# A three-helix minibinder on a Flavobacterium DUF3887 protein

The target was a DUF3887 domain-containing protein from Flavobacterium; the sequence shown may be only one domain of it. The name marks a domain of unknown function.

Target sequence: MKKIIFLICIGFVFSCAESKYPEQEKAVREQMKKMDGAAAYADKVQIEIIEIPAKKVYGILSQKAVYMMKTMASCISPECKYEMHRYTEKKLAYDKLMADSGKKVYYQAHVMLLEEKDTVVSSYMFLDDADTFIDFTPKLHP

The site combined four surfaces: a helix around M35 to A42, a second helix from P78 to K90, strands carrying L113, E115, D118 and V120 to S123, and a loop from D135 to P142. It mixed greasy patches with charge: acidic E115, E116 and D118 lay near the strands, while basic R86 and K90 sat among the acids of the second helix.

The binder was a 90-residue minibinder that met this site mainly through its helices 2 and 3.

Starting binder sequence: NDLDDMFKKFKKLVKKNGGSEIDIKIYKFLLEALKMLIEELERLKKEKKEAKKKGKSVKSIAKSLFNTELQINEVEDQLNDLVESVKKKQ

Co-folded model of the target and the binder:
């Protein structure tokens, strides 16, 4: 392992340089390990992180809530009414956070799970300025 | 047993805070969904292990595993939000 990493680093110096966002990448990799199946099943996890205004993150999450409300518009069950109300509250909360964000900078992590050089999963995660995931629920039980 | 404990705790919370039978019905529905997703995750783990032993591609199984993990996360978020909404009724 050590020899293989050393040879690769010599051949691709920019590939072996420190990540531009090492603390954020560490947080994402640690979270992926906590997901029971995700990291254990991917041959390679590739993570690309960019800075993104907090205002834009909350705008994206507000629009996600609107999209979810639209997918439930025709459903009348109590379960659907609960979900409609829940996404309505999320939209309102994210709109307030968007308005209150000022010039804060957050992070967008593009997470790719690779199997045999093919990308099998492409997903986005957001981190705040304390490297805490946004709109990502921790496990609810011991 | 863990899901049963969660359900018992939630029923006590509803009684304490003045929640309704609708809250209990929704919570039970979400727990059943969570149970089904956890069972599917375990089935896919076994399927991936068997496919690797046979030298078969695991691309589709890996995608299903990740999507199942995301669905579990969403159901856990739904459960947490319901618990918090009942807590606020006191």
């Amino acid at each position: 392992m050590k020899k293989i990493i050393f040879l690769i680093c010599i051949g691709f110096v920019f590939s072996c340089a420190e990540s531009k966002y090492p603390e954020q990448e560490k947080a994402v990799r640690e979270q992926m390990k906590k997901m029971d199946g995700a990291a254990a099943y991917a041959d390679k996890v590739q993570i690309e992180i960019i800075e993104i205004p907090a205002k834009k993150v909350y705008g994206i999450l507000s629009q996600k809530a609107v999209y979810m409300m639209k997918t439930m518009a025709s459903c009348i069950s109590p379960e659907c009414k609960y979900e409609m109300h829940r996404y309505t509250e999320k939209k309102l909360a994210y709109d307030k956070l968007m308005a209150d964000s000022g010039k804060k900078v957050y992070y967008q992590a593009h997470v790719m799970l690779l199997e045999e050089k093919d990308t099998v999963v492409s997903s986005y995660m957001f981190l705040d300025d304390a490297d805490t995931f946004i709109d990502f629920t921790p496990k609810l039980h011991p | 047993n863990d899901l049963d404990d969660m359900f018992k705790k939630f029923k006590k919370l509803v009684k304490k805070n003045g929640g309704s039978e609708i809250d209990i019905k929704i919570y039970k529905f979400l727990l059943e969904a969570l149970k089904m997703l956890i069972e599917e995750l375990e089935r896919l783990k076994k399927e991936k292990k068997e496919a690797k032993k046979k030298g078969k591609s695991v691309k589709s199984i890996a995608k299903s595993l990740f999507n199942t993990e995301l669905q579990i996360n969403e159901v856990e978020d739904q459960l947490n939000d319901l618990v918090e909404s009942v807590k606020k009724k006191q």

Every structure and every binding effect described here was computed; nothing was measured in the laboratory. Each variant was compared with the best design so far, and its changes were kept only if it took that place.

## Helix 2 beside D36, Y41 and Y82

The first variant was K45V+K52L, both on the binder's helix 2. K45 had packed against the target's D36, while K52 had made no steady contact. Predicted affinity was much lower, and the starting design remained the best. Neither new side chain could be placed with confidence, so there were no new contacts to read. One possible factor was the loss of K45's positive charge beside acidic D36.

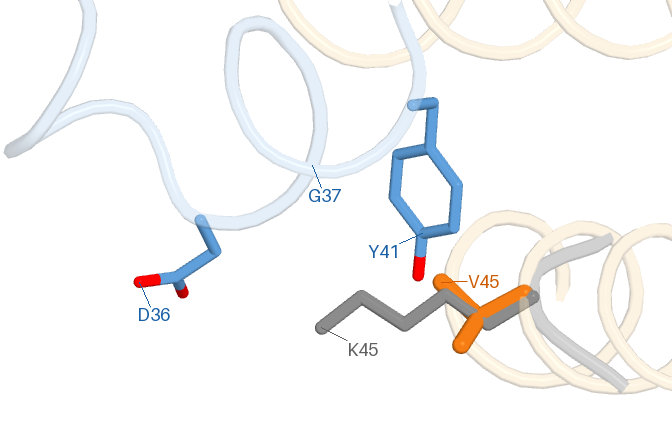
Close-up of K45V laid onto the earlier design's pose near target residues D36, G37 and Y41, with the old side chain gray, the new one orange and the target blue. These views use one predicted model apiece and draw its polar contacts as dashes; the text follows the consensus of the predictions, so the two can differ.

The next variant, K48R+Q78S, paired a helix 2 change with one on helix 3. K48 had packed on the target's Y41. Q78 had bonded to Y82 through its backbone and to E83 through its side chain, while also lying against E83 and R86. Predicted affinity was much higher, so R48 and S78 were carried forward. R48 still packed on Y41, and S78 kept the backbone bond to Y82 while its side chain hydrogen-bonded to both E83 and R86. Serine's small polar group seemed to suit this charged pair, though the two changes were not separated.

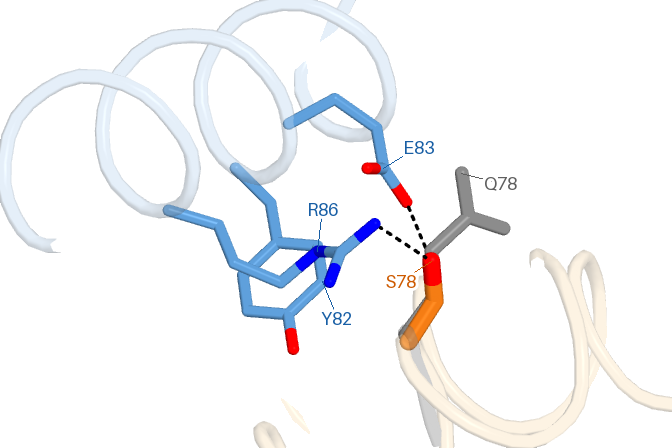
Close-up of Q78S near target residues Y82, E83 and R86.

I26N+L65W followed. I26, on helix 2, had packed on the target's P78 and Y82; L65, on helix 3, had packed on Y41. The model gave a much lower predicted affinity, and the best design so far was unchanged. N26 made only slight contact with P78, E79 and Y82, whereas W65 spread over D36, G37, A40 and Y41. Asparagine's polar side chain was probably a poor replacement for isoleucine against proline and an aromatic ring, but W65 may also have contributed.

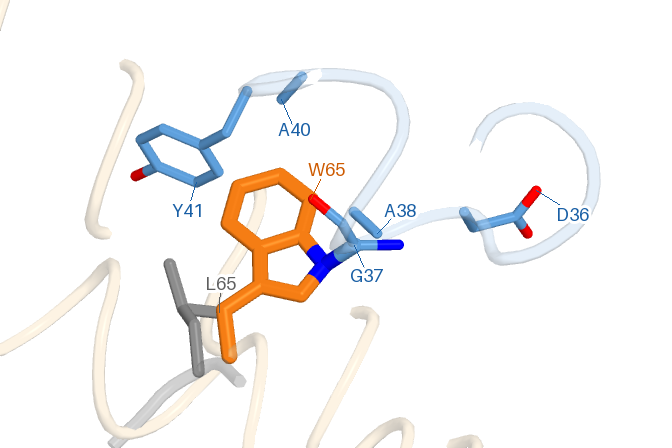
Close-up of L65W near target residues D36, G37, A38, A40 and Y41.

## Helix 3, from the acidic strands to R86

K59S+S78D+D81E changed three helix 3 positions. K59 had lain along the target's E115, E116, D118 and V120, with a salt bridge to D118. S78 had hydrogen-bonded to Y82, E83 and R86, and D81 had formed salt bridges with R86 and K90. Predicted affinity was much lower, and none of the three replacements had a reliable modelled position. Losing K59's positive charge near three acids was a plausible contributor, but the variant could not isolate it.

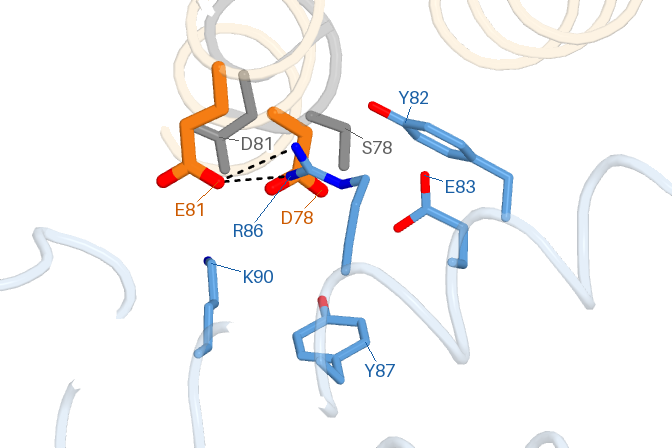
Close-up of S78D and D81E near target residues Y82, E83, R86, Y87 and K90.

In F29L+L41E+E69G, two changes fell on helix 2 and one on helix 3. F29 had packed on the target's E79, and L41 had touched nothing steadily. E69 had packed on M35, D36 and G37, with its side chain hydrogen-bonded to G37's backbone. Predicted affinity was lower, so the best design so far stood. E41 gained a hydrogen bond to G37's backbone, but L29 and G69 kept only faint contacts, and R48 and L65 no longer packed on Y41. Glycine's lack of a side chain probably explained the thinner contact at position 69.

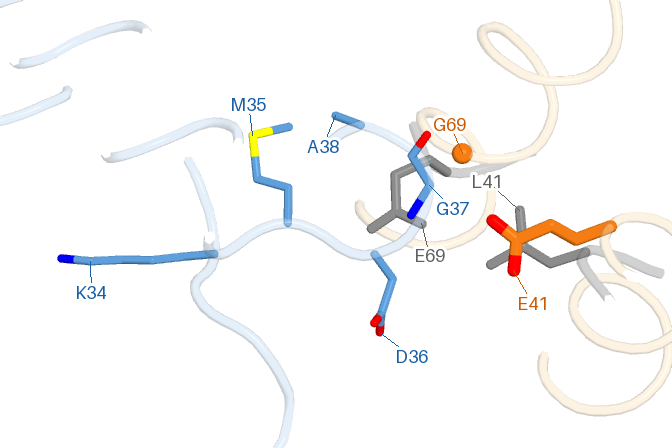
Close-up of E69G and L41E near target residues K34, M35, D36, G37 and A38.

K63V+L82M altered helix 3 at two distant points. K63 had only grazed the target's V120 and V121; L82 had packed on Y82 and bonded to it through its backbone. This variant's predicted affinity was also lower, and neither change was kept. Yet V63 packed on V120, and M82 retained both interactions with Y82. Elsewhere, K59 stopped packing on D118 and L65 on Y41. The contacts at the changed positions did not explain the drop.

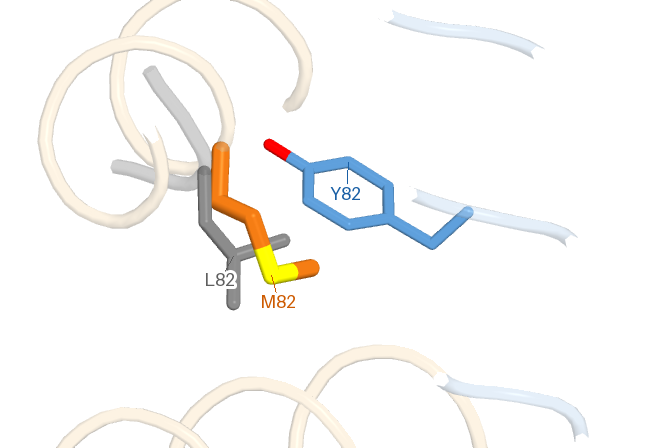
Close-up of L82M near target residue Y82.

S57A+K59E sat where a binder loop led into helix 3. S57 had brushed the target's E116, and K59 had held its place among E115, E116, D118 and V120, paired with D118. Predicted affinity was lower, leaving the best design so far in place. A57 made no steady contact, and E59 packed only on E115, a residue of the same charge. Repulsion between these acids, along with the lost salt bridge, was a likely reason.

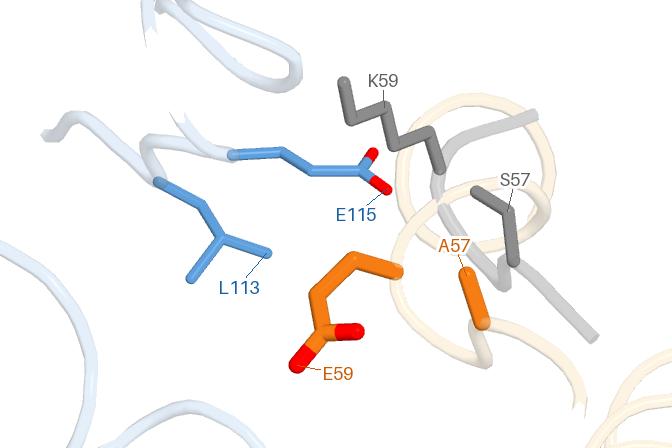
Close-up of K59E and S57A near target residues L113 and E115, with the old binder laid onto the new pose.

## Y41, V121 and the charged helix face

R48L+F66R joined helix 2 to the middle of helix 3. R48 had packed on the target's Y41, and F66 on A38, V121 and S123. Predicted affinity was much lower, and the model did not settle on a trustworthy position for either new residue. A fully charged arginine was probably ill suited to the largely nonpolar surroundings of position 66, although R48L came with it.

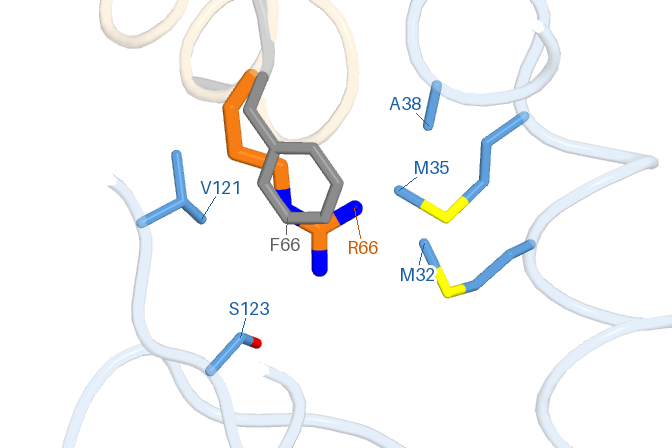
Close-up of F66R laid onto the earlier design's pose near target residues M32, M35, A38, V121 and S123.

L70I+E74R changed two more helix 3 residues. L70 had packed on the target's F136. E74 had formed salt bridges with K64 and R86 and a hydrogen bond to Y87. Predicted affinity was about the same, and the earlier design was retained. I70 only skimmed M35, and R74 scarcely met R86, a residue of like charge. New packing elsewhere, including M6 on L140 and A62 on Y41, may have offset these losses.

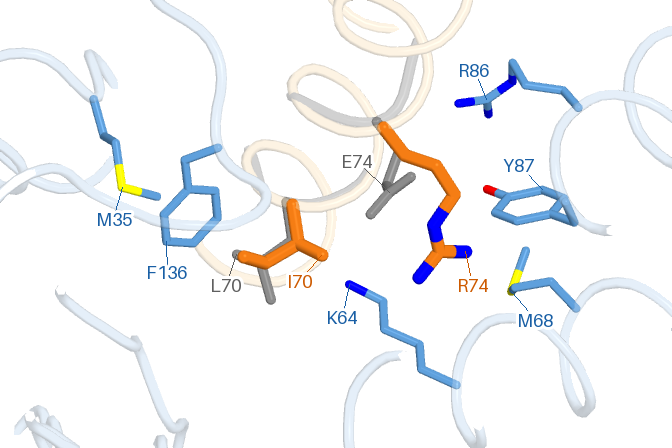
Close-up of E74R and L70I near target residues M35, K64, M68, R86, Y87 and F136.

L30G+R48W+S57Y spanned helix 2 and the loop before helix 3. L30 had lightly touched the target's Y82 and E83, R48 had packed on Y41, and S57 had grazed E116. Predicted affinity was lower, and the best design so far did not change. W48 packed on A40 and Y41, and Y57 packed on E115, so both aromatics found partners. G30 touched nothing steadily; glycine may also have made helix 2 more flexible, but its share was not isolated.

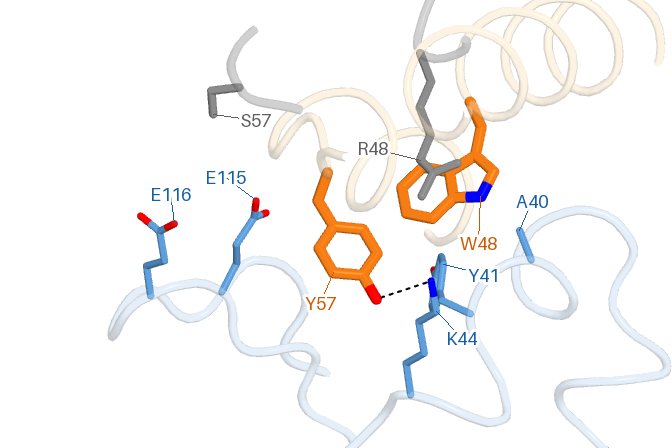
Close-up of R48W and S57Y near target residues A40, Y41, K44, E115 and E116.

## Position 62, between Y41 and the strands

A62R+E74D was centered on helix 3. A62 had made slight contact with the target's Y41, E115, V120 and V121, while E74 had paired with K64 and R86 and hydrogen-bonded to Y87. Predicted affinity was lower, so neither change was carried forward. R62 packed on Y41 and formed a salt bridge with E115, but it also lay near K44. D74 kept R86 and Y87 but not K64. Repulsion between R62 and K44 may have offset the attraction to E115.

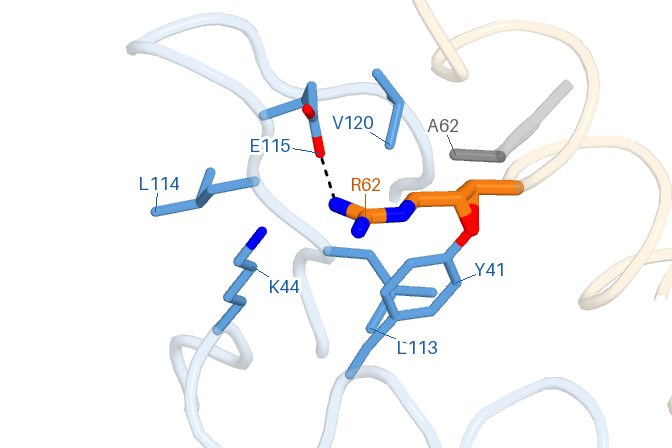
Close-up of A62R near target residues Y41, K44, L113, L114, E115 and V120.

R48V+A62Y returned to both sides of Y41. R48 had packed on that target residue, and A62 had lightly touched it along with E115, V120 and V121. Predicted affinity was essentially unchanged, and the existing best was kept. V48 lost steady contact, while Y62 packed on Y41 and L113. The larger aromatic side chain may have made up for the contact lost at position 48.

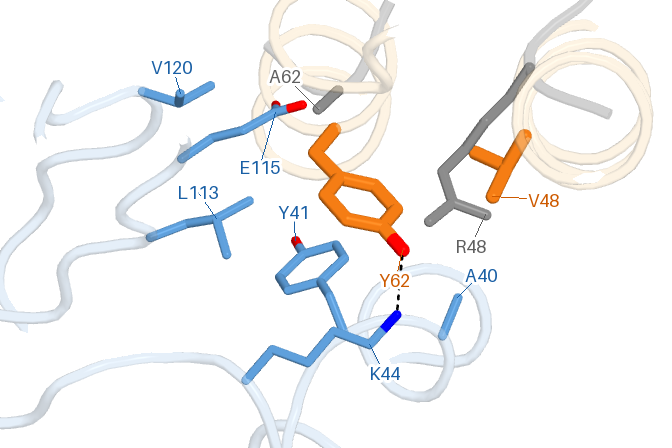
Close-up of A62Y and R48V near target residues A40, Y41, K44, L113, E115 and V120.

F29M+K45L+K59L touched both helices. F29 had packed on the target's E79, K45 had formed a salt bridge with D36, and K59 had paired with D118 while packing on E115, E116, D118 and V120. Predicted affinity was much lower, and the model offered no dependable placement for the three new residues. Removing two positive charges that faced acids was a reasonable partial explanation, with F29M as a further unknown.

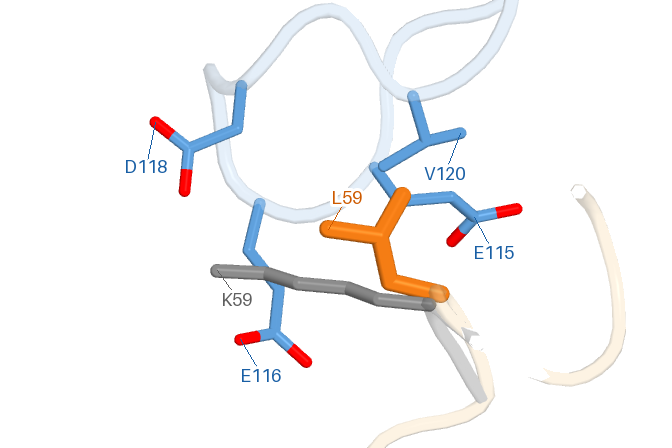
Close-up of K59L laid onto the earlier design's pose near target residues E115, E116, D118 and V120.

E74K+D81L changed two acids on helix 3. E74 had formed salt bridges with the target's K64 and R86 and a hydrogen bond to Y87; D81 had paired with R86 and K90. Predicted affinity was much lower, and neither replacement settled into a reliable modelled position. The variant removed two acids facing R86 at once, which may have left that basic residue poorly matched.

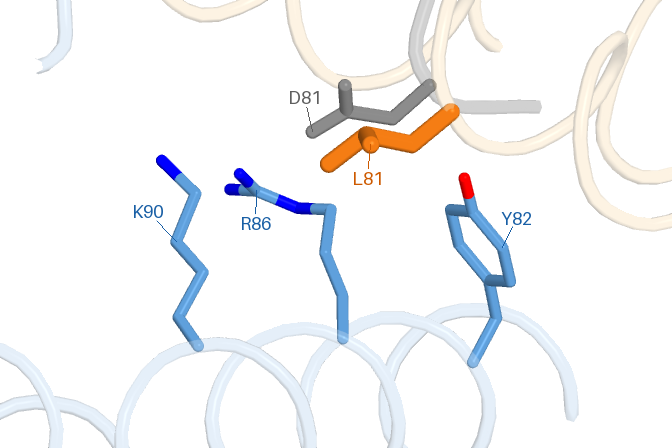
Close-up of D81L near target residues Y82, R86 and K90.

A62L+F66H changed neighboring parts of helix 3. A62 had only lightly touched the target's Y41, E115, V120 and V121, and F66 had packed on A38, V121 and S123. Predicted affinity was higher, and L62 and H66 joined R48 and S78 in the best design so far. L62 packed on A38, Y41, A42 and V120, while H66 kept only V121. Leucine's larger nonpolar side chain probably helped to fill the space at position 62; the effect of H66 alone remained unknown.

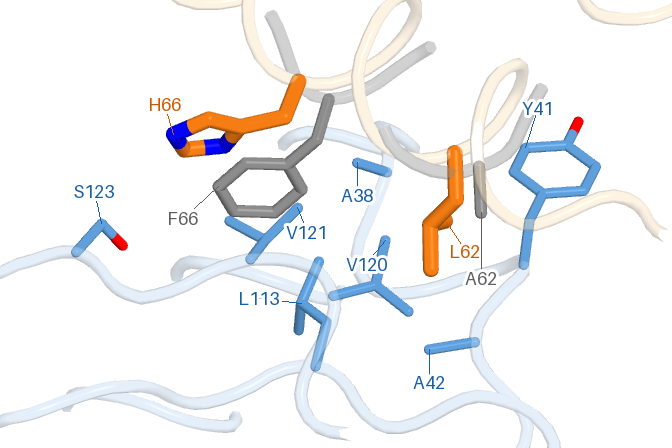
Close-up of A62L and F66H near target residues A38, Y41, A42, L113, V120, V121 and S123.

## From the F136 loop back to the acidic strands

F29Y+R48F+N73W introduced three aromatics. F29 had packed on the target's E79. R48 had packed on Y41 and hydrogen-bonded to its backbone, and N73, on helix 3, had grazed F136 and T137. Predicted affinity was about the same, so the three changes were not kept. Y29 still packed on E79, F48 on Y41, and W73 on M35, F133, D135 and F136. Against these contacts, E74 lost its salt bridge with R86, and M6 and E76 lost their packing on L140, a trade that may have balanced out.

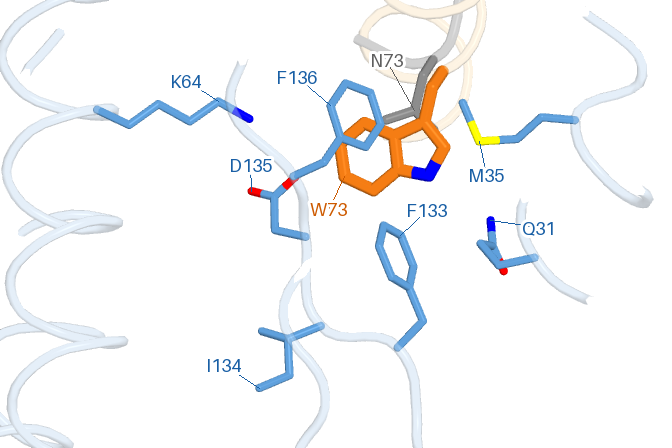
Close-up of N73W near target residues Q31, M35, K64, F133, I134, D135 and F136.

I22F+K59L combined a helix 2 change with another at position 59. I22 had slightly touched the target's P78, and K59 had packed on E115, E116, D118 and V120, with its salt bridge to D118. Predicted affinity was much lower. F22 packed on P78 and Y82, but L59 kept only E115 and V120. A neutral leucine could not replace lysine's charge pairing with D118, a likely part of the loss; I26 also stopped packing on P78.

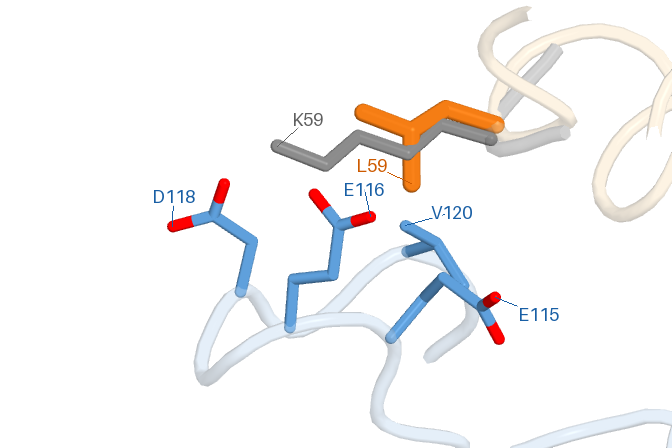
Close-up of K59L near target residues E115, E116, D118 and V120.

I26V+L62Y changed one nonpolar contact on each helix. I26 had packed on the target's P78, E79 and Y82, and L62 on A38, Y41, A42 and V120. Predicted affinity was much lower, and I26 and L62 stayed in the best design so far. V26 kept all three partners. Y62 gained hydrogen bonds to E115 and Y41's backbone but lost A38 and A42, while K59 no longer packed on E115 or E116. The bulkier, more polar tyrosine may have fitted less well beside its neighbors.

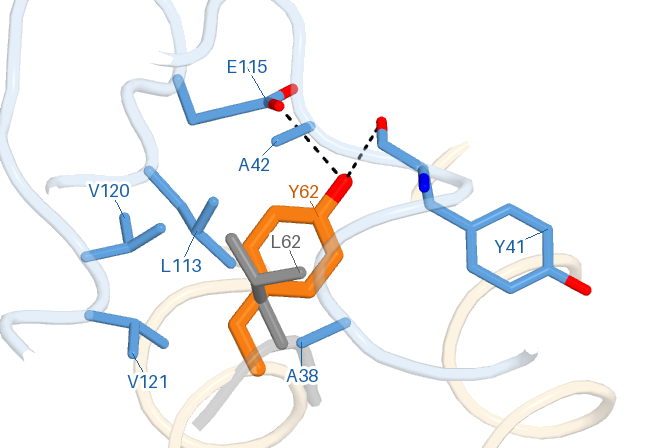
Close-up of L62Y near target residues A38, Y41, A42, L113, E115, V120 and V121.

N73I+E76I+D81F lay along the later part of helix 3. N73 had grazed the target's F136 and T137, E76 had packed on L140, and D81 had formed salt bridges with R86 and K90. Predicted affinity was higher, and all three changes were adopted. I73 packed on F136 and T137; I76 covered T137, P138, K139 and L140; and F81 lay against Y82, H85, R86 and E89. Greater nonpolar contact was the likeliest shared reason, though no single change could be credited.

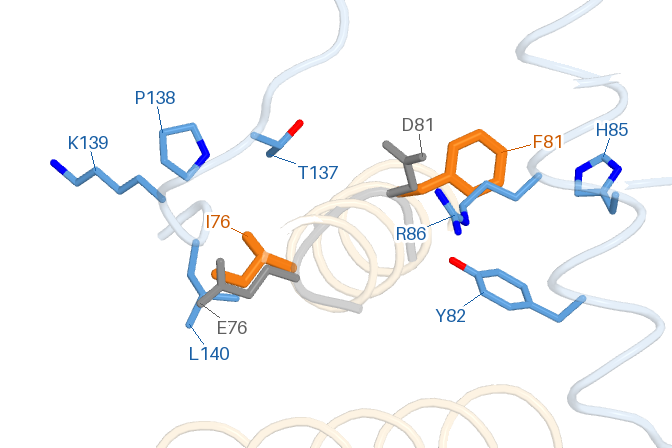
Close-up of D81F and E76I near target residues Y82, H85, R86, T137, P138, K139 and L140.

## The assembled interface

That last variant was the overall best. It carried K48R, Q78S, A62L, F66H, N73I, E76I and D81F, and its predicted affinity was much higher than that of the starting design. Its modelled interface was confident throughout.

Final binder sequence: NDLDDMFKKFKKLVKKNGGSEIDIKIYKFLLEALKMLIEELERLKKERKEAKKKGKSVKSILKSLHNTELQIIEVIDSLNFLVESVKKKQ

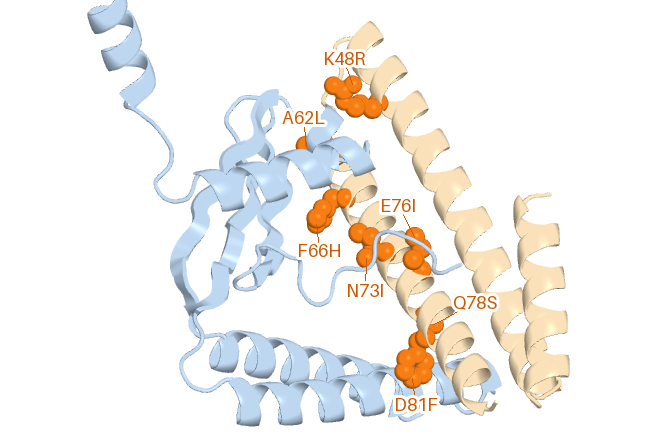
The whole final complex, with the target pale blue, the binder pale orange and the side chains that differ from the start shown as orange spheres.

## What this target wants from a binder

The predictions favored a positive charge at binder position 59, facing the target's E115, E116 and D118. Serine, glutamate and leucine there all accompanied lower predicted affinity, always alongside other changes. Lysine at position 45, near D36, followed the same pattern: both variants that replaced it with a nonpolar residue fared much worse.

Position 62 called for a medium-sized nonpolar side chain against A38, Y41, A42 and V120. Leucine came with a gain, arginine with a loss, and tyrosine with no gain in either of its two variants. Next to it, position 66 appeared to tolerate histidine, while arginine appeared in a variant that fared much worse.

Along the second target helix, a small polar serine at position 78 suited E83 and R86, and isoleucine at position 26 was the safer choice beside P78 and Y82. Position 81 favored phenylalanine over Y82, H85 and R86. Leucine did not do the same in its one variant, but E74K accompanied it, so the comparison stayed open. Near the F136 to L140 loop, isoleucines at positions 73 and 76 formed a nonpolar contact that came with a gain, again as part of a group.

Other positions gave weaker guidance. Position 48 accepted valine or phenylalanine in variants with nearly unchanged predicted affinity, so arginine there was not shown to be essential. The salt bridge between E74 and R86 was not clearly required either, since E74R came with little change.

Overall, the predictions favored lysines facing the acids, nonpolar side chains against Y41, V120 and the F136 to L140 loop, and a small polar residue between E83 and R86. They advised against placing acids beside E115, or giving up K45 or K59 for a nonpolar side chain.